# A nanobody interface on a putative divalent-cation tolerance protein

An arginine on one of the target's helices places a positive charge beside a patch of alanines and leucines. Together they mark the site examined here, on a putative divalent-cation tolerance protein from Dinoroseobacter, and the binder is a nanobody of 113 residues. Every structure and effect described is computed, and none has been confirmed by experiment.

Target sequence: MTEALAPETPLHLSVTCPDVETAKLLGRRALSARLVACANVLPGVSSLYWWQGTLCEDAEVLLSFKTLERHRTALAALIAQGHPYELPAITWIPVAMSDDLVAWITAETEG

Starting nanobody: QVQLQESGGGLVQPGGSLRLSCAASGTLADRTYLGWYRQAPGKERELVASIIRDVFLEYAESVEGRFTISRDNVKNTLYLQMNSLKPEDTAMYYCRDEETGSWGQGTQVTVSS

Backbone model:
Amino acid sequence: MTEALAPETPLHLSVTCPDVETAKLLGRRALSARLVACANVLPGVSSLYWWQGTLCEDAEVLLSFKTLERHRTALAALIAQGHPYELPAITWIPVAMSDDLVAWITAETEG
Amino acid sequence: QVQLQESGGGLVQPGGSLRLSCAASGTLADRTYLGWYRQAPGKERELVASIIRDVFLEYAESVEGRFTISRDNVKNTLYLQMNSLKPEDTAMYYCRDEETGSWGQGTQVTVSS
């Protein structure tokens, strides 16, 4: 299905939240757990999607993290546990970064 | 795949202490996010405590200050130290690997006089 990424691979991991307060709460928990180097909170997202045959539109907030693949599974589990949605849309992508930025992420997530 | 086995439950009087252990078949050092849950008869299973590495500990409000979660990666064991036990702590206690969703079989804790 998916190919395994090297543990040191830098990632952006993202999830949509119902509001800024939820996004900041989840962001602070992830930072306190040393699973991410930073959390970006972007309000003003309009989410359009089909749900049980109905076209829905919701205002949401995008929460995005800079982290490494070795932390992905724990981060996703932590976010899902604290998230108010039954199925939060947690996604991630590998990202090329400068050596200095990778070093910073590594240092901030070593616990 | 991690297999989990709880032990250390038993019958104890109110105010007493117990230490629960959870042995893992794999290396706990590879498991970042672990938790203890409990289920009383007729109730839903609830989170009691969780630990990420050794740096992020969370507790249910009802056990804060009385229970301590910890891990020993040399002994490959997750612990729950339970002090000042109350009758309402009576439940089946389970450990869980939060990353895989794997559960142990459970160990019974009964607090009664």

Residues are numbered sequentially along each chain, without an antibody numbering scheme. In the starting model, the target's Arg29 forms a salt bridge with Glu58 in the binder's CDR2. From the same loop, Phe56 rests on target Arg29, Ser32 and Ala33, Ile52 covers Ala33, Leu35 and Leu78, and Arg53 makes hydrogen bonds to the target. Thr32 and Tyr33 in CDR1 and Glu99 in CDR3 meet the helical stretch from target Thr73 to Gln81.

Each variant is built on, and compared with, the best design so far, called the reference. Edits always refer to the binder.

## The CDR1 tyrosine and the polar contacts of CDR2

It would seem that p.Tyr33Trp/p.Glu58Ile leaves predicted affinity for the target far lower. In the reference, the binder's Tyr33 lies against target Ala77 and Leu78 and hydrogen-bonds to Gln81, while Glu58 pairs with Arg29. The variant cannot be placed on the target with confidence, so its new contacts are unknown. Tryptophan is bulkier and lacks the hydroxyl, and isoleucine cannot form a salt bridge; either change could be responsible.

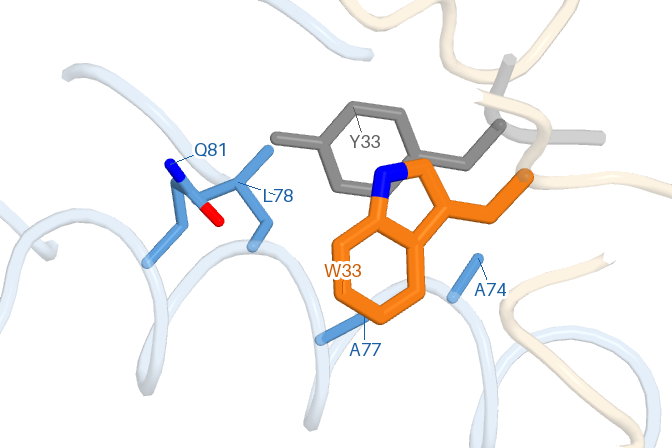
The p.Tyr33Trp edit beside target Ala74, Ala77, Leu78 and Gln81, with the old side chain in gray, the new one in orange and the target's residues in blue. Dashes in these pictures mark polar contacts in a single prediction; some don't hold up in repeat predictions, and the text doesn't count them.

The p.Arg53Thr variant is expected to lose much of its affinity. The binder's Arg53 hydrogen-bonds to target His71 and to the backbone of Ala33, Arg34 and Thr109, whereas the threonine variant has no dependable binding position. Arginine carries several hydrogen-bond donors at the end of a long arm, which suits backbone carbonyls from separate stretches of chain. Threonine is probably too short to reach them.

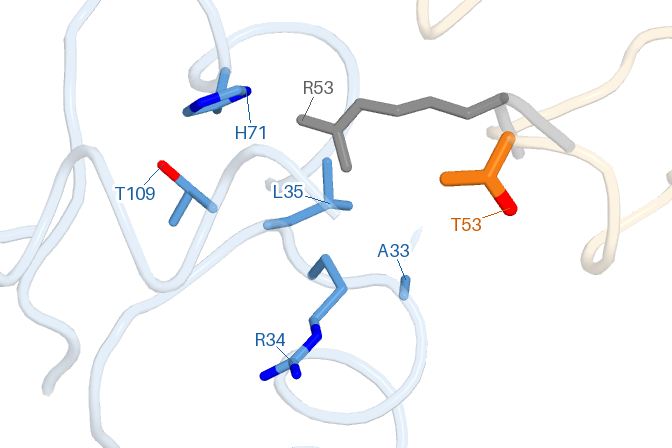
The p.Arg53Thr edit with target Ala33, Arg34, Leu35, His71 and Thr109.

## Position 56 and the binder's glutamates

Bearing p.Phe56Thr/p.Glu99Tyr, the binder is predicted to hold the target far less strongly. The binder's Phe56 had covered target Arg29, Ser32 and Ala33, and Glu99 had rested against Thr73 and Ala74; with both replaced, no reliable complex emerges. Threonine offers much less nonpolar surface than phenylalanine, and tyrosine may crowd the helix, but the two effects cannot be separated.

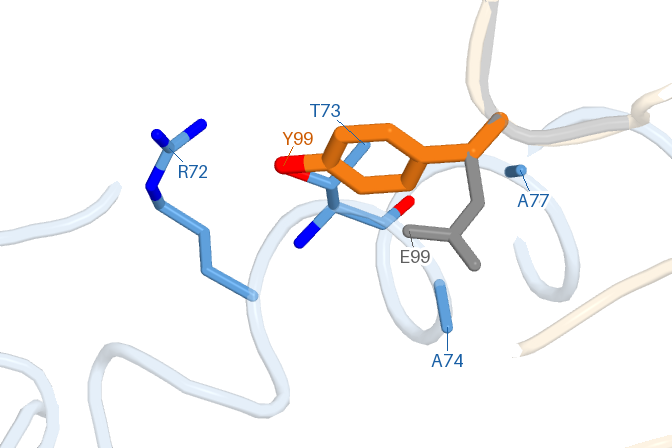
The p.Glu99Tyr edit near target Arg72, Thr73, Ala74 and Ala77, with the variant laid onto the earlier design's pose.

The p.Phe56Leu edit has little effect on computed binding, and the reference is retained. Leucine keeps the contact with target Ser32 and Ala33 but gives up Arg29. Elsewhere, the binder's Arg53 gains contact with Leu35 and Val55 with Ala33, while Thr32 leaves Ala74 and Arg53 loses its hydrogen bond to the Ala33 backbone. These changes appear to balance, suggesting that a sizeable aliphatic side chain can stand in for the ring.

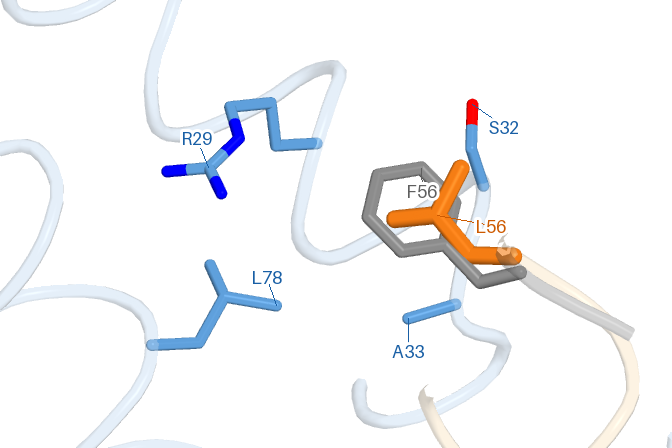
The p.Phe56Leu edit with target Arg29, Ser32, Ala33 and Leu78.

By the model's reckoning, the p.Glu58Asp/p.Glu99Ala variant is a weaker binder than the reference. The salt bridge to target Arg29 disappears, and the binder's Asp58 only brushes Gln81. Ala99 grazes target Arg70 and Thr73, where glutamate had sat against Thr73 and Ala74.

The whole binder also shifts: its Tyr33 gains target Thr73 but loses Leu78, Thr32 loses Ala74, and Phe56 loses Ser32. Aspartate keeps the charge but is one carbon shorter, so reach may matter at position 58, although the alanine could also have caused the movement.

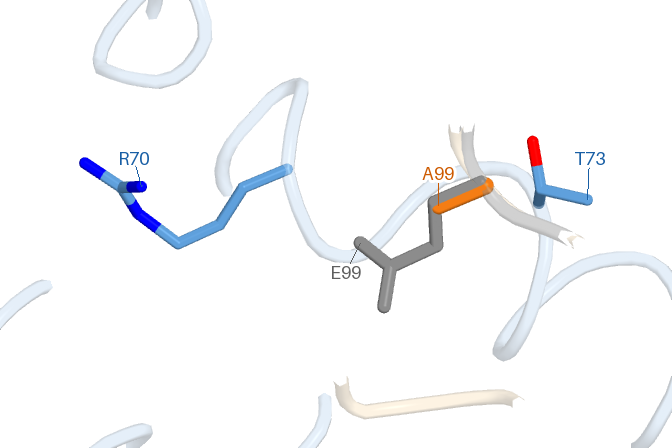
The p.Glu99Ala edit near target Arg70 and Thr73, with the old binder laid onto the new pose.

## CDR1 and the nonpolar patch

It would seem that p.Tyr33Leu leaves modelled affinity far lower. Tyrosine's contacts with target Ala77, Leu78 and Gln81 give way to a complex too uncertain to interpret. Because this edit stands alone, it shows that nonpolar character is not sufficient here. The flat ring, its reach or its hydroxyl presumably supplies what leucine cannot.

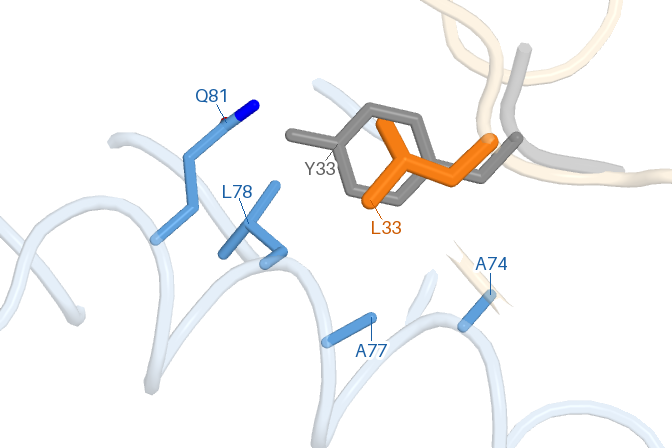
The p.Tyr33Leu edit with target Ala74, Ala77, Leu78 and Gln81.

The p.Thr32Val/p.Ile52Val variant is predicted to gain affinity, and it becomes the reference. The binder's Val32 touches target Ala74 more lightly than threonine did, and Val52 keeps Ala33 and Leu35 while letting go of Leu78. These reduced contacts do not explain the gain. Exchanging a hydroxyl for a methyl may suit the neighbouring alanine, or the smaller residue at 52 may let the surfaces settle together, but neither edit is tested alone.

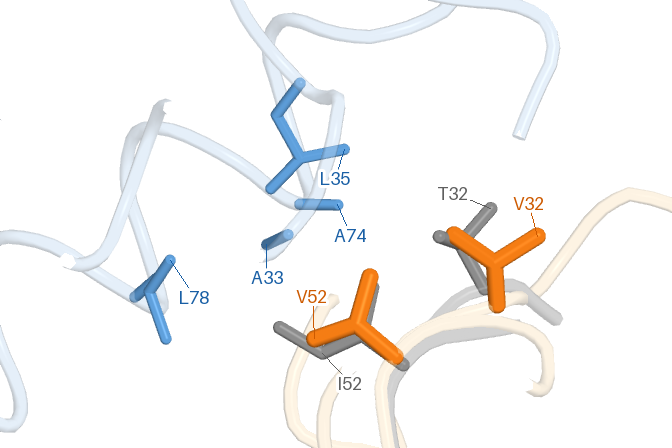
The p.Ile52Val and p.Thr32Val edits with target Ala33, Leu35, Ala74 and Leu78.

Bearing p.Arg31Tyr, the binder holds the target with about the same predicted strength, and the edit is not carried forward. Neither arginine nor tyrosine at this CDR1 position makes a lasting contact with the target, which is probably why so large a chemical change matters so little.

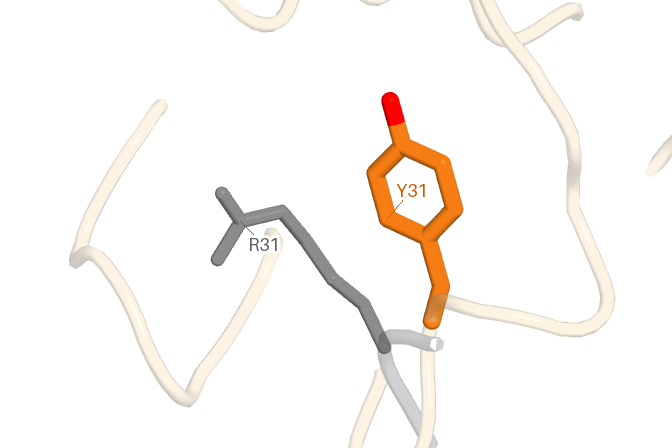
The p.Arg31Tyr edit, with no target residue close enough to be drawn.

The p.Tyr33Glu/p.Val52Ala pair greatly weakens computed binding. In the current reference, the binder's Tyr33 spans target Ala74, Ala77 and Leu78, and Val52 covers Ala33 and Leu35. The variant finds no convincing position. Glutamate brings a charge to a nonpolar surface, and alanine may leave a gap. Given the leucine result, losing the tyrosine could be enough, so the cost of Ala52 remains unknown.

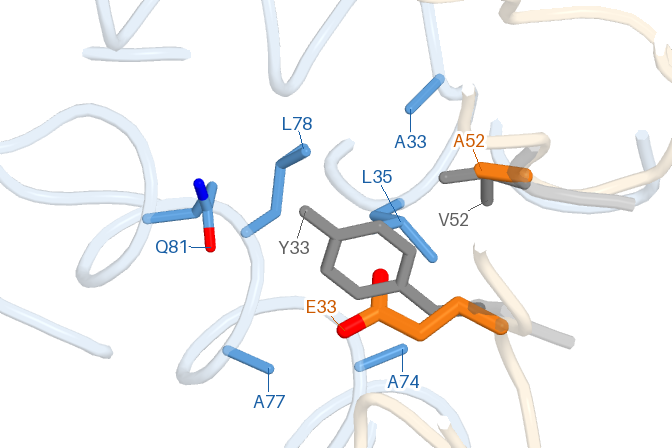
The p.Tyr33Glu and p.Val52Ala edits near target Ala33, Leu35, Ala74, Ala77, Leu78 and Gln81, with the variant laid onto the earlier design's pose.

## CDR2 and CDR3 around the patch

By the model's reckoning, p.Val55Tyr/p.Glu99Leu is a far weaker binder than the reference. The binder's Val55 only skims target Ser32, Ala33, Arg34 and Gly111, while Glu99 lies against Thr73 and Ala74. No trustworthy arrangement is found for the variant. A tyrosine may be too large for this edge of CDR2, and leucine removes the charge and some of the reach at 99; their shares are unresolved.

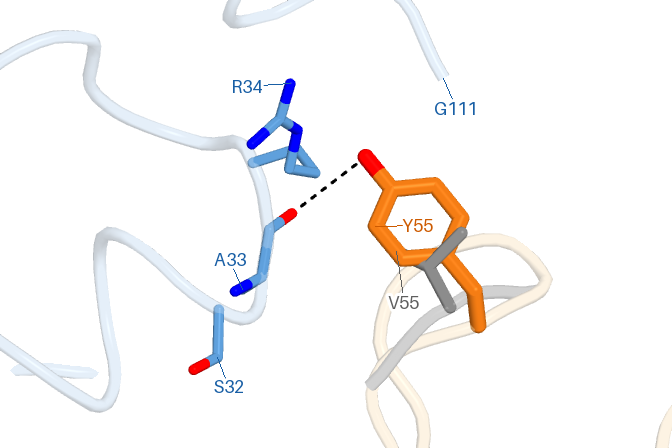
The p.Val55Tyr edit with target Ser32, Ala33, Arg34 and Gly111.

It would seem that p.Val55Ala/p.Glu58Arg leaves expected affinity far lower, with the binder's placement uncertain. Alanine trims a side chain that made only glancing contacts. Arginine, however, replaces the partner of target Arg29 with a like charge, which could turn attraction into repulsion. The charge reversal is the likelier cause, though it is not isolated.

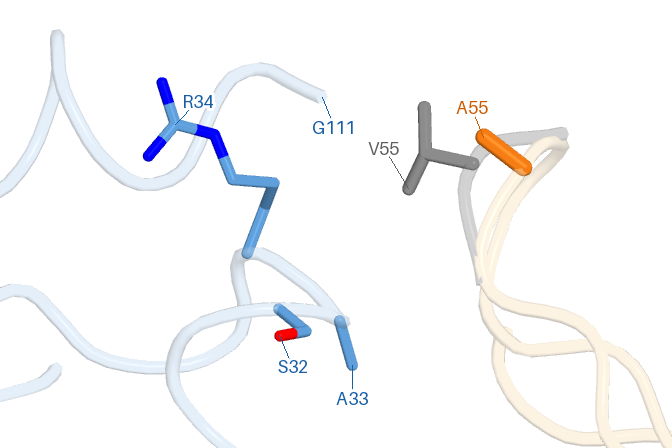
The p.Val55Ala edit near target Ser32, Ala33, Arg34 and Gly111, with the variant laid onto the earlier design's pose.

The p.Val55Ser variant is expected to gain affinity, and it becomes the reference. Of valine's light contacts with target Ser32, Ala33, Arg34 and Gly111, serine keeps only the last. No new bond accounts for the improvement. A small polar residue may be more comfortable at this edge of the interface, or may favor a useful loop shape.

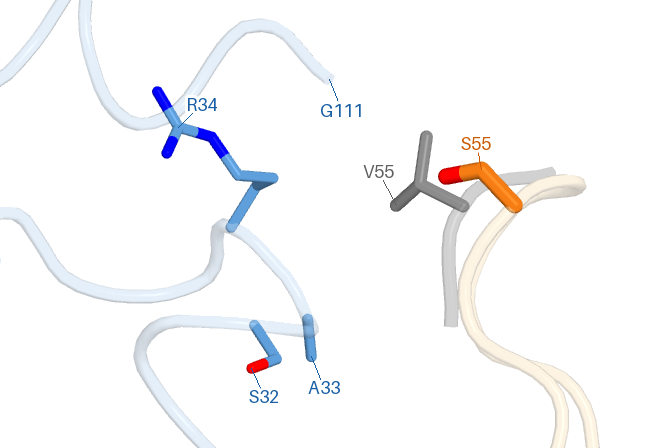
The p.Val55Ser edit with target Ser32, Ala33, Arg34 and Gly111.

Bearing p.Arg53Ser/p.Phe56Val, the binder is modelled as holding the target far less strongly. In this reference, its Arg53 hydrogen-bonds to the backbone of target Ala33, Arg34 and Thr109 and leans on Gly111, while Phe56 covers Arg29, Ser32 and Ala33. Shortening both leaves no well-defined complex. The result agrees with that for threonine at 53, and so says little about valine at 56.

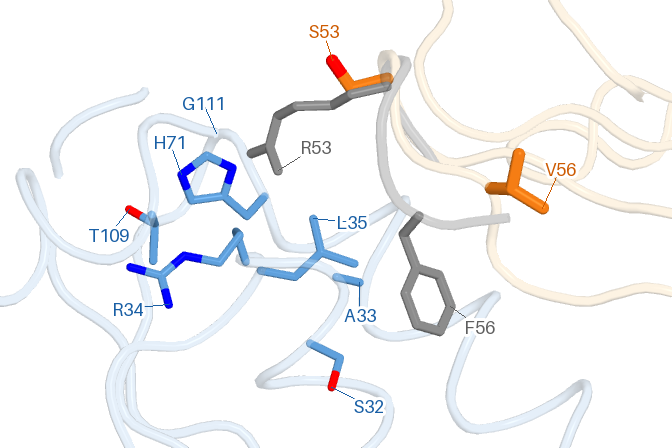
The p.Arg53Ser and p.Phe56Val edits near target Ser32, Ala33, Arg34, Leu35, His71, Thr109 and Gly111, with the variant laid onto the earlier design's pose.

The p.Glu99Arg edit sharply weakens predicted binding. The binder's glutamate had rested on target Thr73 and Ala74, and the arginine variant cannot be positioned reliably. Since Glu99 forms no salt bridge, its contacts do not fully explain the loss. Arginine may be too long, or its charge may be unwelcome near target Arg70 and Arg72.

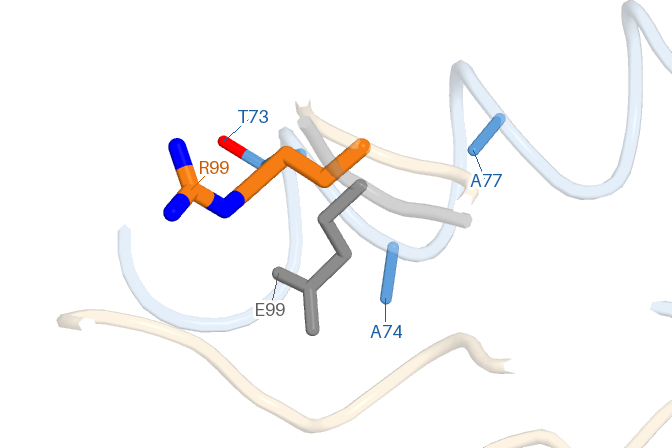
The p.Glu99Arg edit with target Thr73, Ala74 and Ala77.

By the model's reckoning, the p.Glu58Ser variant is a much weaker binder than the reference. Serine has neither the charge nor the length to maintain the salt bridge with target Arg29, and no stable placement is obtained. This edit isolates position 58, and supports the inference that losing the bridge contributed to the earlier declines with isoleucine, aspartate and arginine.

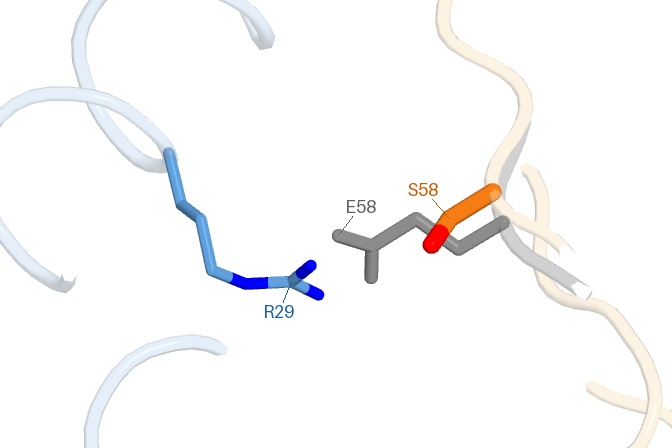
The p.Glu58Ser edit with target Arg29.

It would seem that p.Glu98Met leaves predicted affinity higher, and this variant becomes the reference. In CDR3, the binder's Glu98 had only grazed target Ala77; methionine lightly touches both Ala77 and Gln81. The binder's framework residue Leu47 also comes to rest on Gln81. A flexible, uncharged side chain may sit more easily beside this helix and allow the framework to approach.

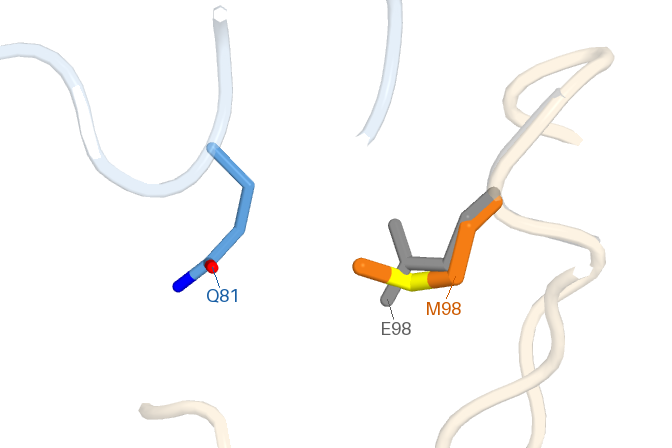
The p.Glu98Met edit with target Gln81.

## The assembled interface

The best design carries p.Thr32Val/p.Ile52Val/p.Val55Ser/p.Glu98Met. Its modelled interface is confident, and it is predicted to bind far better than the starting nanobody.

Final nanobody: QVQLQESGGGLVQPGGSLRLSCAASGTLADRVYLGWYRQAPGKERELVASIVRDSFLEYAESVEGRFTISRDNVKNTLYLQMNSLKPEDTAMYYCRDMETGSWGQGTQVTVSS

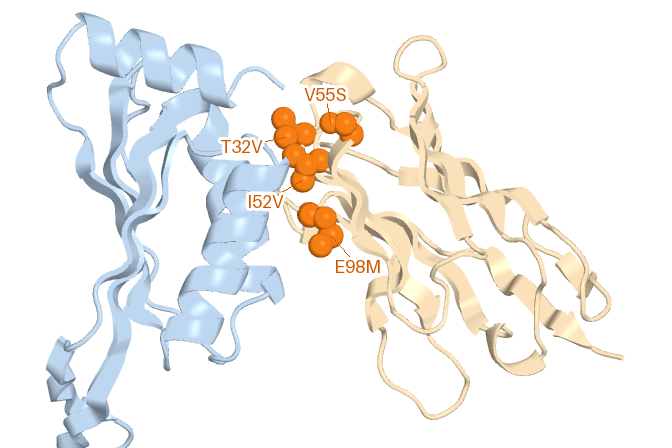
The whole final complex, with the target in pale blue, the binder in pale orange and the side chains that differ from the start as orange spheres.

The predictions favor keeping the binder's Glu58 as a long acidic partner for target Arg29, Arg53 as a donor to the backbone of Ala33 and Arg34, and Tyr33 as a flat cover for Ala77 and Leu78. They also favor Glu99 against target Thr73 and Ala74. Position 56 suits a sizeable nonpolar residue over target Ser32 and Ala33, with phenylalanine and leucine about equal.

Around these positions, the predicted gains come from valines at 32 and 52, supported only as a pair, a small polar serine at 55, and an uncharged methionine at 98. Position 31 appears tolerant. The predictions argue against shortening Arg53, removing the ring at 33, losing the charge or reach of Glu58, and placing arginine at 99.